The target is an SRPBCC domain-containing protein from Pseudomonadaceae, possibly a single domain of it. The binding site combines an exposed strand with the greasy face of a nearby helix.

Target sequence: MGMKKPHLEIEKAAVDGDKFEGLVLYELVAMPKTFKWWVPENKDEYRTALGNPPVFSCAPQYCTLTLDLGNGWEARATFNEVALSDWRSFFVRFKASTREIMEKYYGI

Starting nanobody, numbered sequentially along its chain: QVQLQESGGGLVQPGGSLRLSCAASGSIFNIFGMGWYRQTPGNQRELVATIVLGILIFYADSLKGRFTISRENAENTVYLQMNSLKPEDTAIYYCKYSIRRRGGRISDYWGQGTQVTVSS

Modelled complex:
């Protein structure tokens, strides 16, 4: 579920956690609205090559998505949080684009 | 026309850090990719990390926790921050820029390489 800071607790957001249909918001207990994790409500709907659900990690100015590729590589994209209004399409296109780019331009 | 210059290599002890830089001469538009490769004697150059379309970053899993690729805002400079260096990281590191041309063709440009030596 995200962060490697052992003293920081993460929980479901009490407010505004349903802003993006199909996603659930998690935040730091001590510092809400500073770092956000949007996680699919149905974790089986979309999975990476290694079977992980996507986690959309957002800081105040931008978000990131890291995608394991199943071949010893991973991809990372940055994006604006507003893209999460259509996160399913975004995830599908990101997954397809990373496969195409790696195969076509890098031979992996 | 496009010339790339790496810098920041050198000799470092295991566990140390280095930051490689790659600067391009002249004006460059339509950059498709900026990346780092490394090569040891007798082997092919291998991709270390690359930034594609300014926003997609690819890393080899074995290196992602130790190496970080980045670029300056709106700049033709790419960096490779290398931490927790191991003797196995000893290699010549090359930067490569891939430029999109009219018609969609990609042209690759390579730097001359910078030596990184990790020695106890």

All structures and outcomes here are a model's predictions, plausible but untested by experiment. Each round alters the incumbent, the best design so far, and is compared with it. Swaps always refer to the binder.

## Round 1

Q: In CDR2, Thr50 hydrogen-bonds to target Tyr106, and Phe58 nestles among target Leu69, Ala75, Thr98, Ile101 and Met102. What do T50R and F58L do?

A: The pair is computed to be strongly unfavorable, with no reliable pose. Arginine may crowd the tyrosine, while leucine may underfill the pocket.

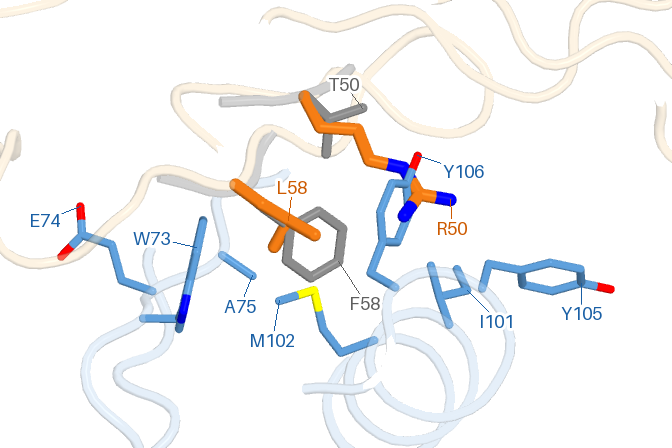
F58L and T50R overlaid near target Met102 and Tyr106, with old side chains gray, new ones orange and target residues blue. Only one of the repeated predictions is pictured each time, with dashes for its possible hydrogen bonds; the text goes by what most predictions agree on, which may be fewer bonds.

## Round 2

Q: Leu56 rests on target Phe94, and Tyr59 pairs backbones with target Glu74. How do L56I and Y59W fare?

A: They are computed to be strongly favorable and enter the incumbent. Ile56 keeps the same partner. Trp59 retains the backbone bond and spreads over target Thr66, Glu74, Ala75 and Arg76, so its broader ring probably helps.

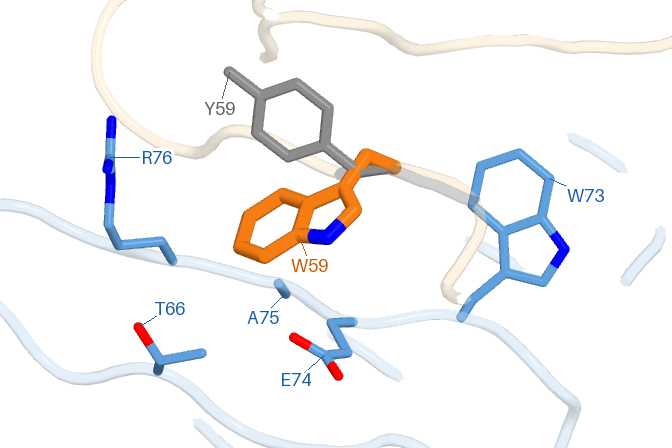
Y59W beside target Thr66, Glu74, Ala75 and Arg76.

## Round 3

Q: Thr50 bonds to target Tyr106, Ile56 meets Phe94, Ile57 pairs backbones with Arg76, and CDR3's Arg100 grazes Tyr105. What follows T50K, I56L, I57D and R100I?

A: The result is computed to be very unfavorable, and docking becomes uncertain. A long, charged residue at 50 is again a suspect, though not isolated.

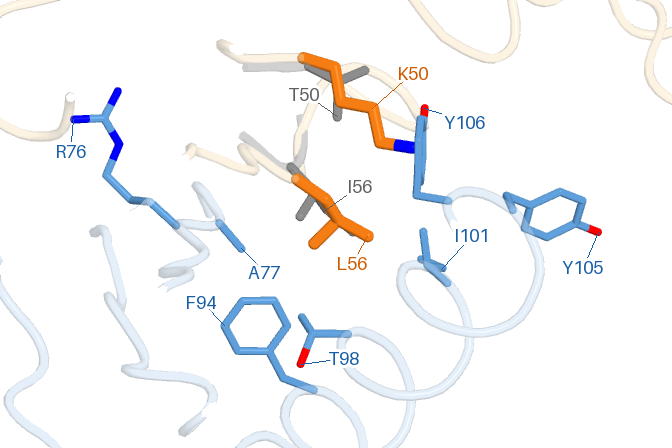
I56L and T50K overlaid near target Phe94 and Tyr106.

## Round 4

Q: Phe58 fills the target's pocket and Trp59 covers its strand. What happens with F58Y and W59Y?

A: Computed to be strongly unfavorable, they leave no dependable pose. The variant likely gives up strand coverage while pushing a hydroxyl into greasy surroundings.

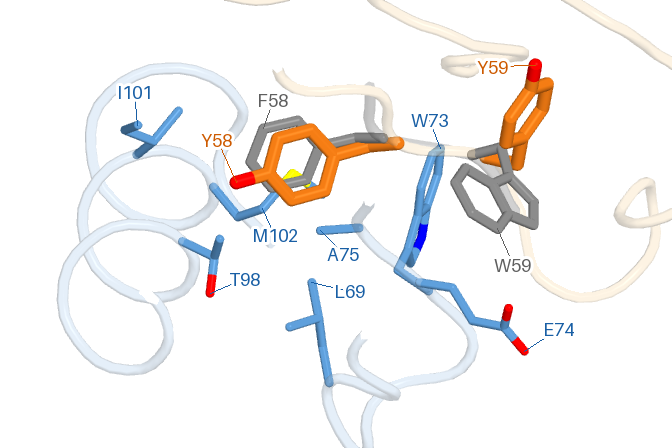
F58Y and W59Y overlaid near target Leu69, Glu74 and Met102.

## Round 5

Q: CDR1's Gly33 brushes target Tyr106, and Ile55 skims target Arg76, Ala77 and Thr78. What about G33L and I55N?

A: These are computed to be markedly unfavorable, and the model cannot place the binder confidently. Such faint original contacts do little to explain why.

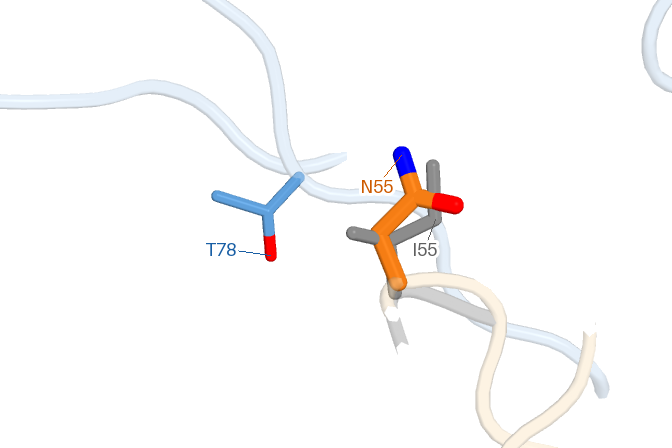
I55N beside target Thr78.

## Round 6

Q: Phe32 leans on target Tyr105, and Val52 on target Ile101 and Tyr106. How do F32M and V52I compare?

A: Both stay hydrophobic, yet the pair is computed to be strongly unfavorable, without a trustworthy pose. The helix face may be sensitive to side-chain shape.

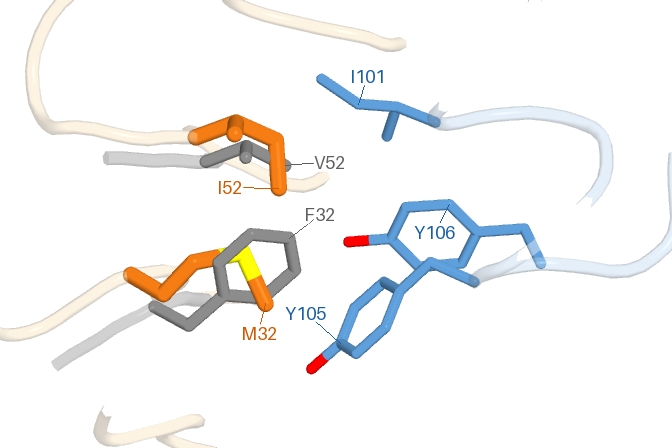
V52I and F32M near target Ile101, Tyr105 and Tyr106.

## Round 7

Q: Ile55 only skims the target strand, and Ile57 pairs backbones with target Arg76. What do I55F and I57E bring?

A: This pair is computed to be favorable and is carried forward. Phe55 lies against target Ala77 and gains a backbone bond to Thr78, while Glu57 adds a salt bridge to Arg76. Longer strand pairing and complementary charge may both contribute.

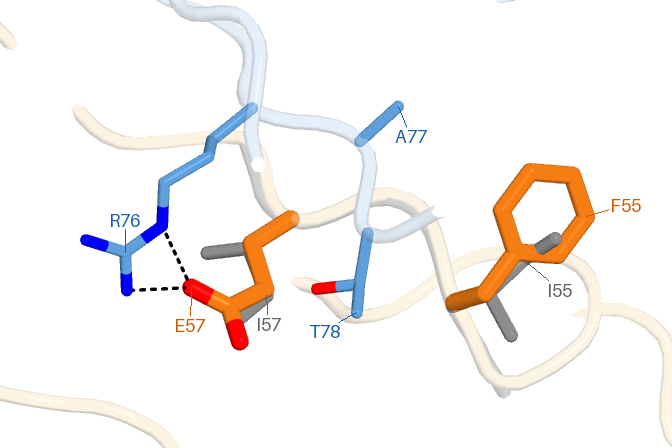
I57E and I55F beside target Arg76, Ala77 and Thr78.

## Round 8

Q: In CDR3, Ile99 has no lasting contact and Ile106 grazes target Tyr105. What comes of I99L and I106L?

A: The swaps are computed to be neutral, so the incumbent stays. Leu106 sits more firmly against Tyr105, apparently to little effect, and Leu99 remains unengaged.

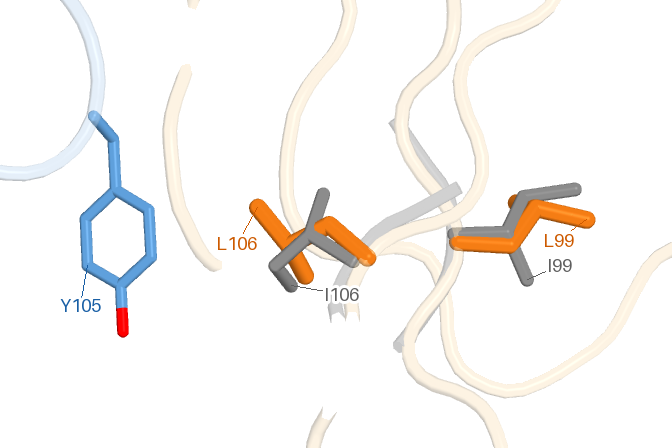
I106L and I99L with target Tyr105.

## Round 9

Q: Phe55 meets target Ala77 and Thr78, and Phe58 occupies the pocket. How do F55T and F58Y turn out?

A: Together they are computed to be unfavorable. Tyr58 stays in the pocket, reaches target Trp73 and bonds to the backbone of Thr98. Thr55 keeps its backbone bond but loses Ala77. That lost packing, or the cost of burying a hydroxyl, may outweigh the gains.

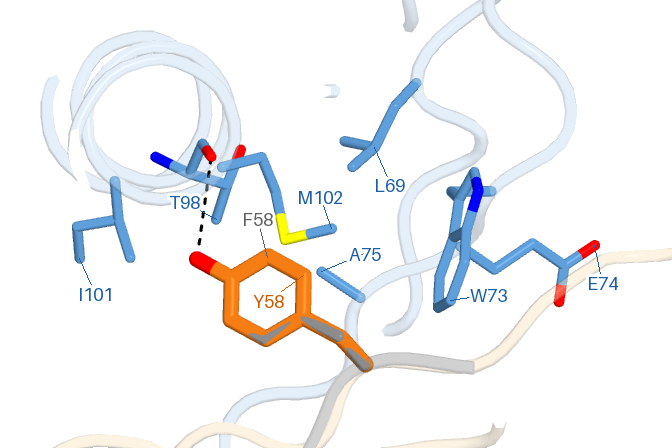
F58Y among target Leu69, Trp73, Ala75, Thr98, Ile101 and Met102.

## Round 10

Q: Phe32 rests on target Tyr105, while Arg100 now has no steady partner. What results from F32G and R100M?

A: The change is computed to be unfavorable. Neither new residue holds on to the target, which points to the lost ring contact as the likely cost.

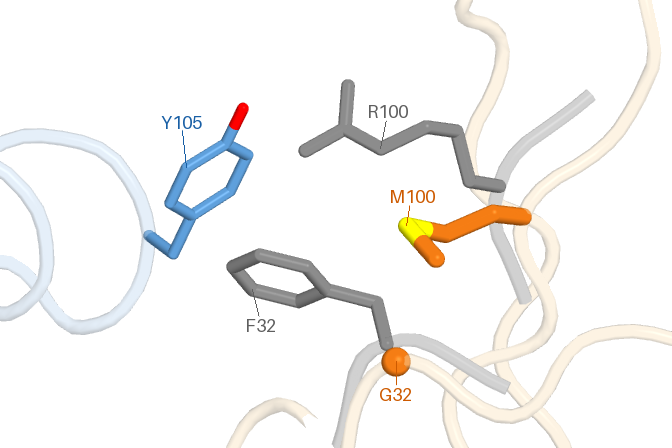
F32G and R100M with target Tyr105.

## Round 11

Q: Phe32 touches target Tyr105, Ile56 touches Phe94, Phe58 fills the pocket, and Arg100 is free. What do F32V, I56M, F58Y and R100G do?

A: The set is computed to be strongly unfavorable. The binder shifts: Val32 meets target Trp37, Met56 meets Tyr26 and Val39, and Tyr58 meets Lys43, Arg47 and Pro53. Altering two aromatic anchors at once may dislodge it.

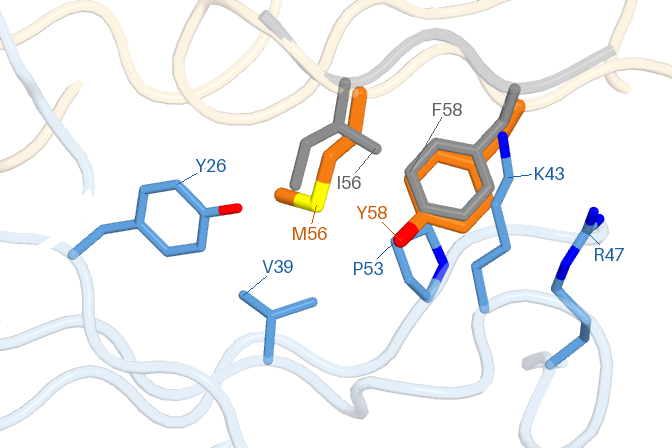
F58Y and I56M overlaid near target Tyr26, Val39, Lys43, Arg47 and Pro53.

## Round 12

Q: Trp59 covers the target strand around Glu74, and Arg100 has no stable contact. How do W59R and R100Y fare?

A: A heavily unfavorable outcome is computed. The pose moves, leaving Arg59 grazing target Arg47 and Tyr100 against target Phe35 and Trp37, while Phe55 loses the strand. Arginine probably replaces the broad ring poorly, especially beside positive target Arg76.

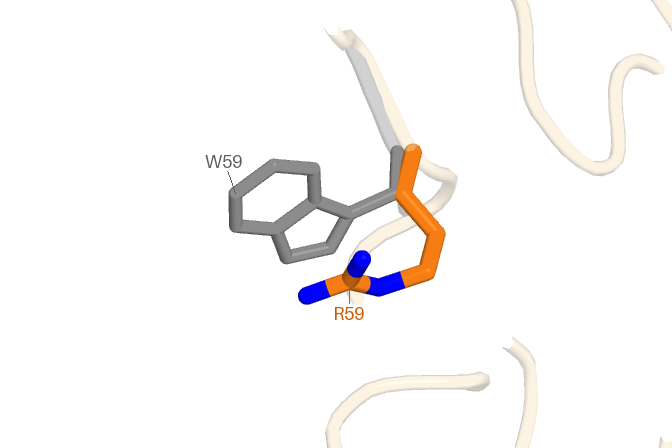
W59R with the two designs overlaid and no target residue drawn.

## Round 13

Q: Gly33 brushes target Tyr106, Ile56 meets Phe94, Glu57 bridges to Arg76, and Phe58 fills the pocket. What about G33R, I56L, E57D and F58L?

A: They are computed to be very unfavorable, yielding no convincing pose. The pocket loses its ring and aspartate shortens the acid's reach, but the causes cannot be separated.

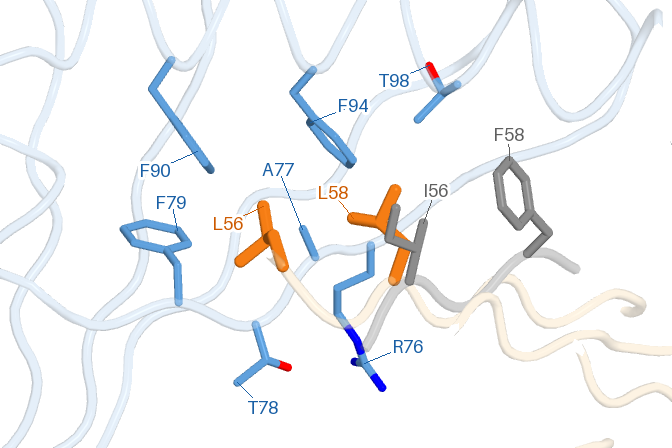
F58L and I56L overlaid near target Arg76, Phe94 and Thr98.

## Round 14

Q: Gly33 and Ile106 lightly touch target Tyr106 and Tyr105 respectively, Ile56 meets target Phe94, and Arg100 is free. What follows G33A, I56M, R100P and I106L?

A: The combination is computed to be favorable and becomes the incumbent. Met56 reaches target Ile101 as well as Phe94, and Leu106 settles on Tyr105, although Val52 loses Tyr106. Ala33 still only brushes the target and Pro100 stays clear. Methionine's reach plausibly helps, but no swap can be credited alone.

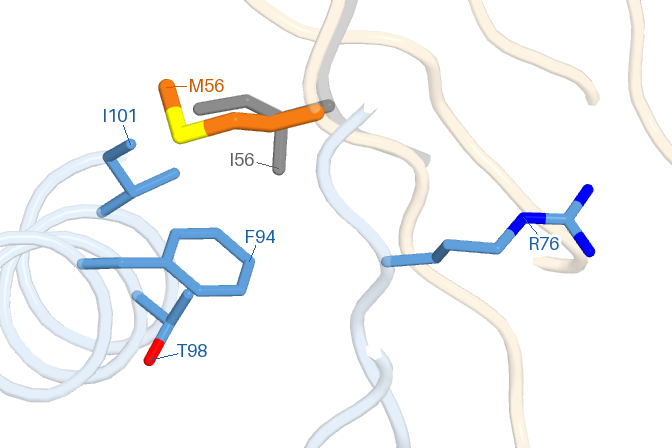
I56M near target Phe94, Thr98 and Ile101.

## Round 15

Q: Phe32 and Thr50 hold the target's helix tyrosines, while Phe55 and Glu57 hold its strand. What happens with F32M, T50M, F55N and E57R?

A: Computed to be strongly unfavorable, the variant has no reliable pose. Methionine cannot replace threonine's hydroxyl, and Arg57 would likely repel target Arg76.

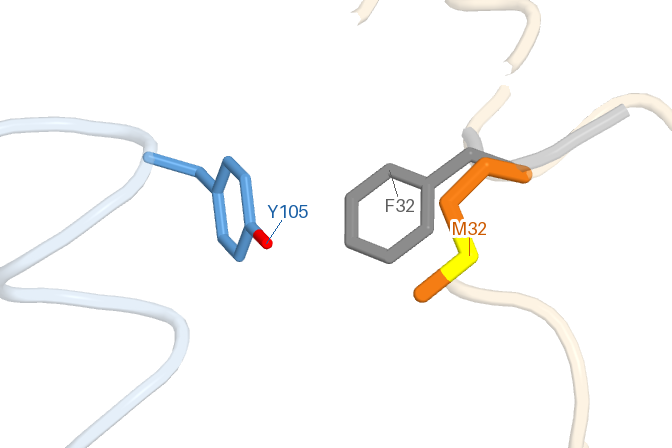
F32M overlaid beside target Tyr105.

## Round 16

Q: Ala33 brushes target Tyr106, Met56 spans Phe94 and Ile101, and Phe55 and Trp59 line the strand. How do A33S, F55V, M56I and W59Y compare?

A: The set is computed to be highly unfavorable. Ser33 gains a hydrogen bond to Tyr106, but Val55 loses its backbone bond, Ile56 loses Ile101, and Tyr59 keeps only its backbone pairing. The new bond apparently cannot repay those losses.

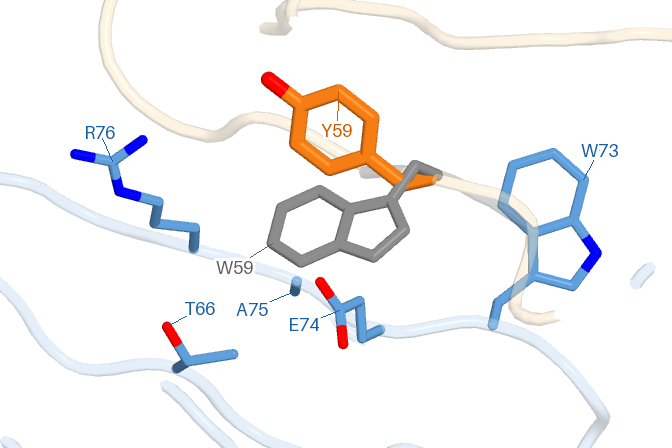
W59Y beside target Thr66, Glu74, Ala75 and Arg76.

## Round 17

Q: Ala33 lightly touches target Tyr106, and Phe55 engages target Ala77 and Thr78. What do A33L and F55S do?

A: This pair is computed to be strongly unfavorable. Leu33 presses on target Tyr105 and Tyr106, and Phe58 gains Trp73, but Ser55 merely skims the strand. Lost pairing there, or strain from the bulkier Leu33, may be responsible.

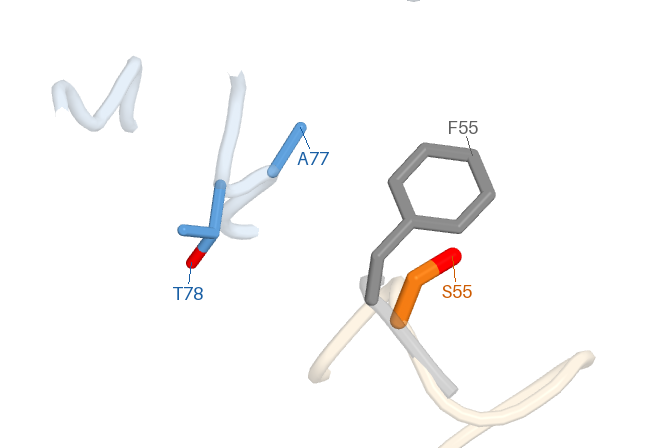
F55S beside target Ala77 and Thr78.

## What this target wants

The best design comes from round 14 and is computed to be far more favorable than the start, with a confidently modelled interface. It carries G33A, I55F, L56M, I57E, Y59W, R100P and I106L.

Final sequence: QVQLQESGGGLVQPGGSLRLSCAASGSIFNIFAMGWYRQTPGNQRELVATIVLGFMEFWADSLKGRFTISRENAENTVYLQMNSLKPEDTAIYYCKYSIPRRGGRLSDYWGQGTQVTVSS

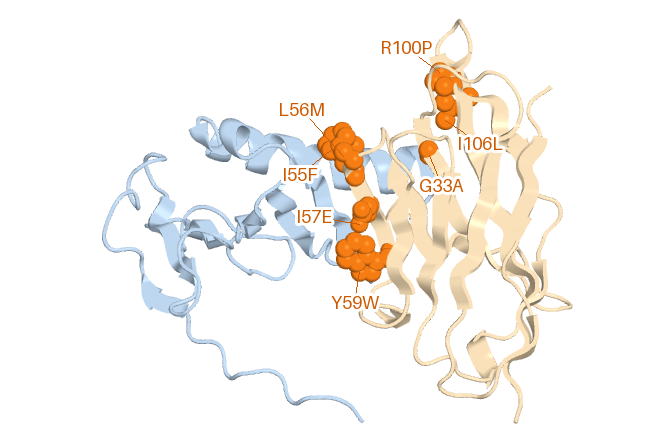
The final complex, with the target pale blue, the binder pale orange and side chains that differ from the start as orange spheres.

The predictions favor a CDR2 that pairs backbones with the target strand through positions 55, 57 and 59. They prefer phenylalanine at 55, glutamate at 57 facing target Arg76, and tryptophan at 59. Framework Asp61 extends the pairing, and Lys64 forms a salt bridge with target Glu74.

Toward the helix, they favor Phe58 in the greasy pocket, a hydrophobic residue such as methionine at 56, and Val52 against target Ile101. The binder's Phe32 and Leu106 cover target Tyr105, while Thr50 and Leu47 meet target Tyr106. The rest of CDR3 contributes little directly.

The predictions discourage long side chains at 50, bulk at 33, small or polar residues at 55, arginine at 57 or 59, and replacing Phe32 or Phe58. Because every swap comes with others, these preferences remain inferences.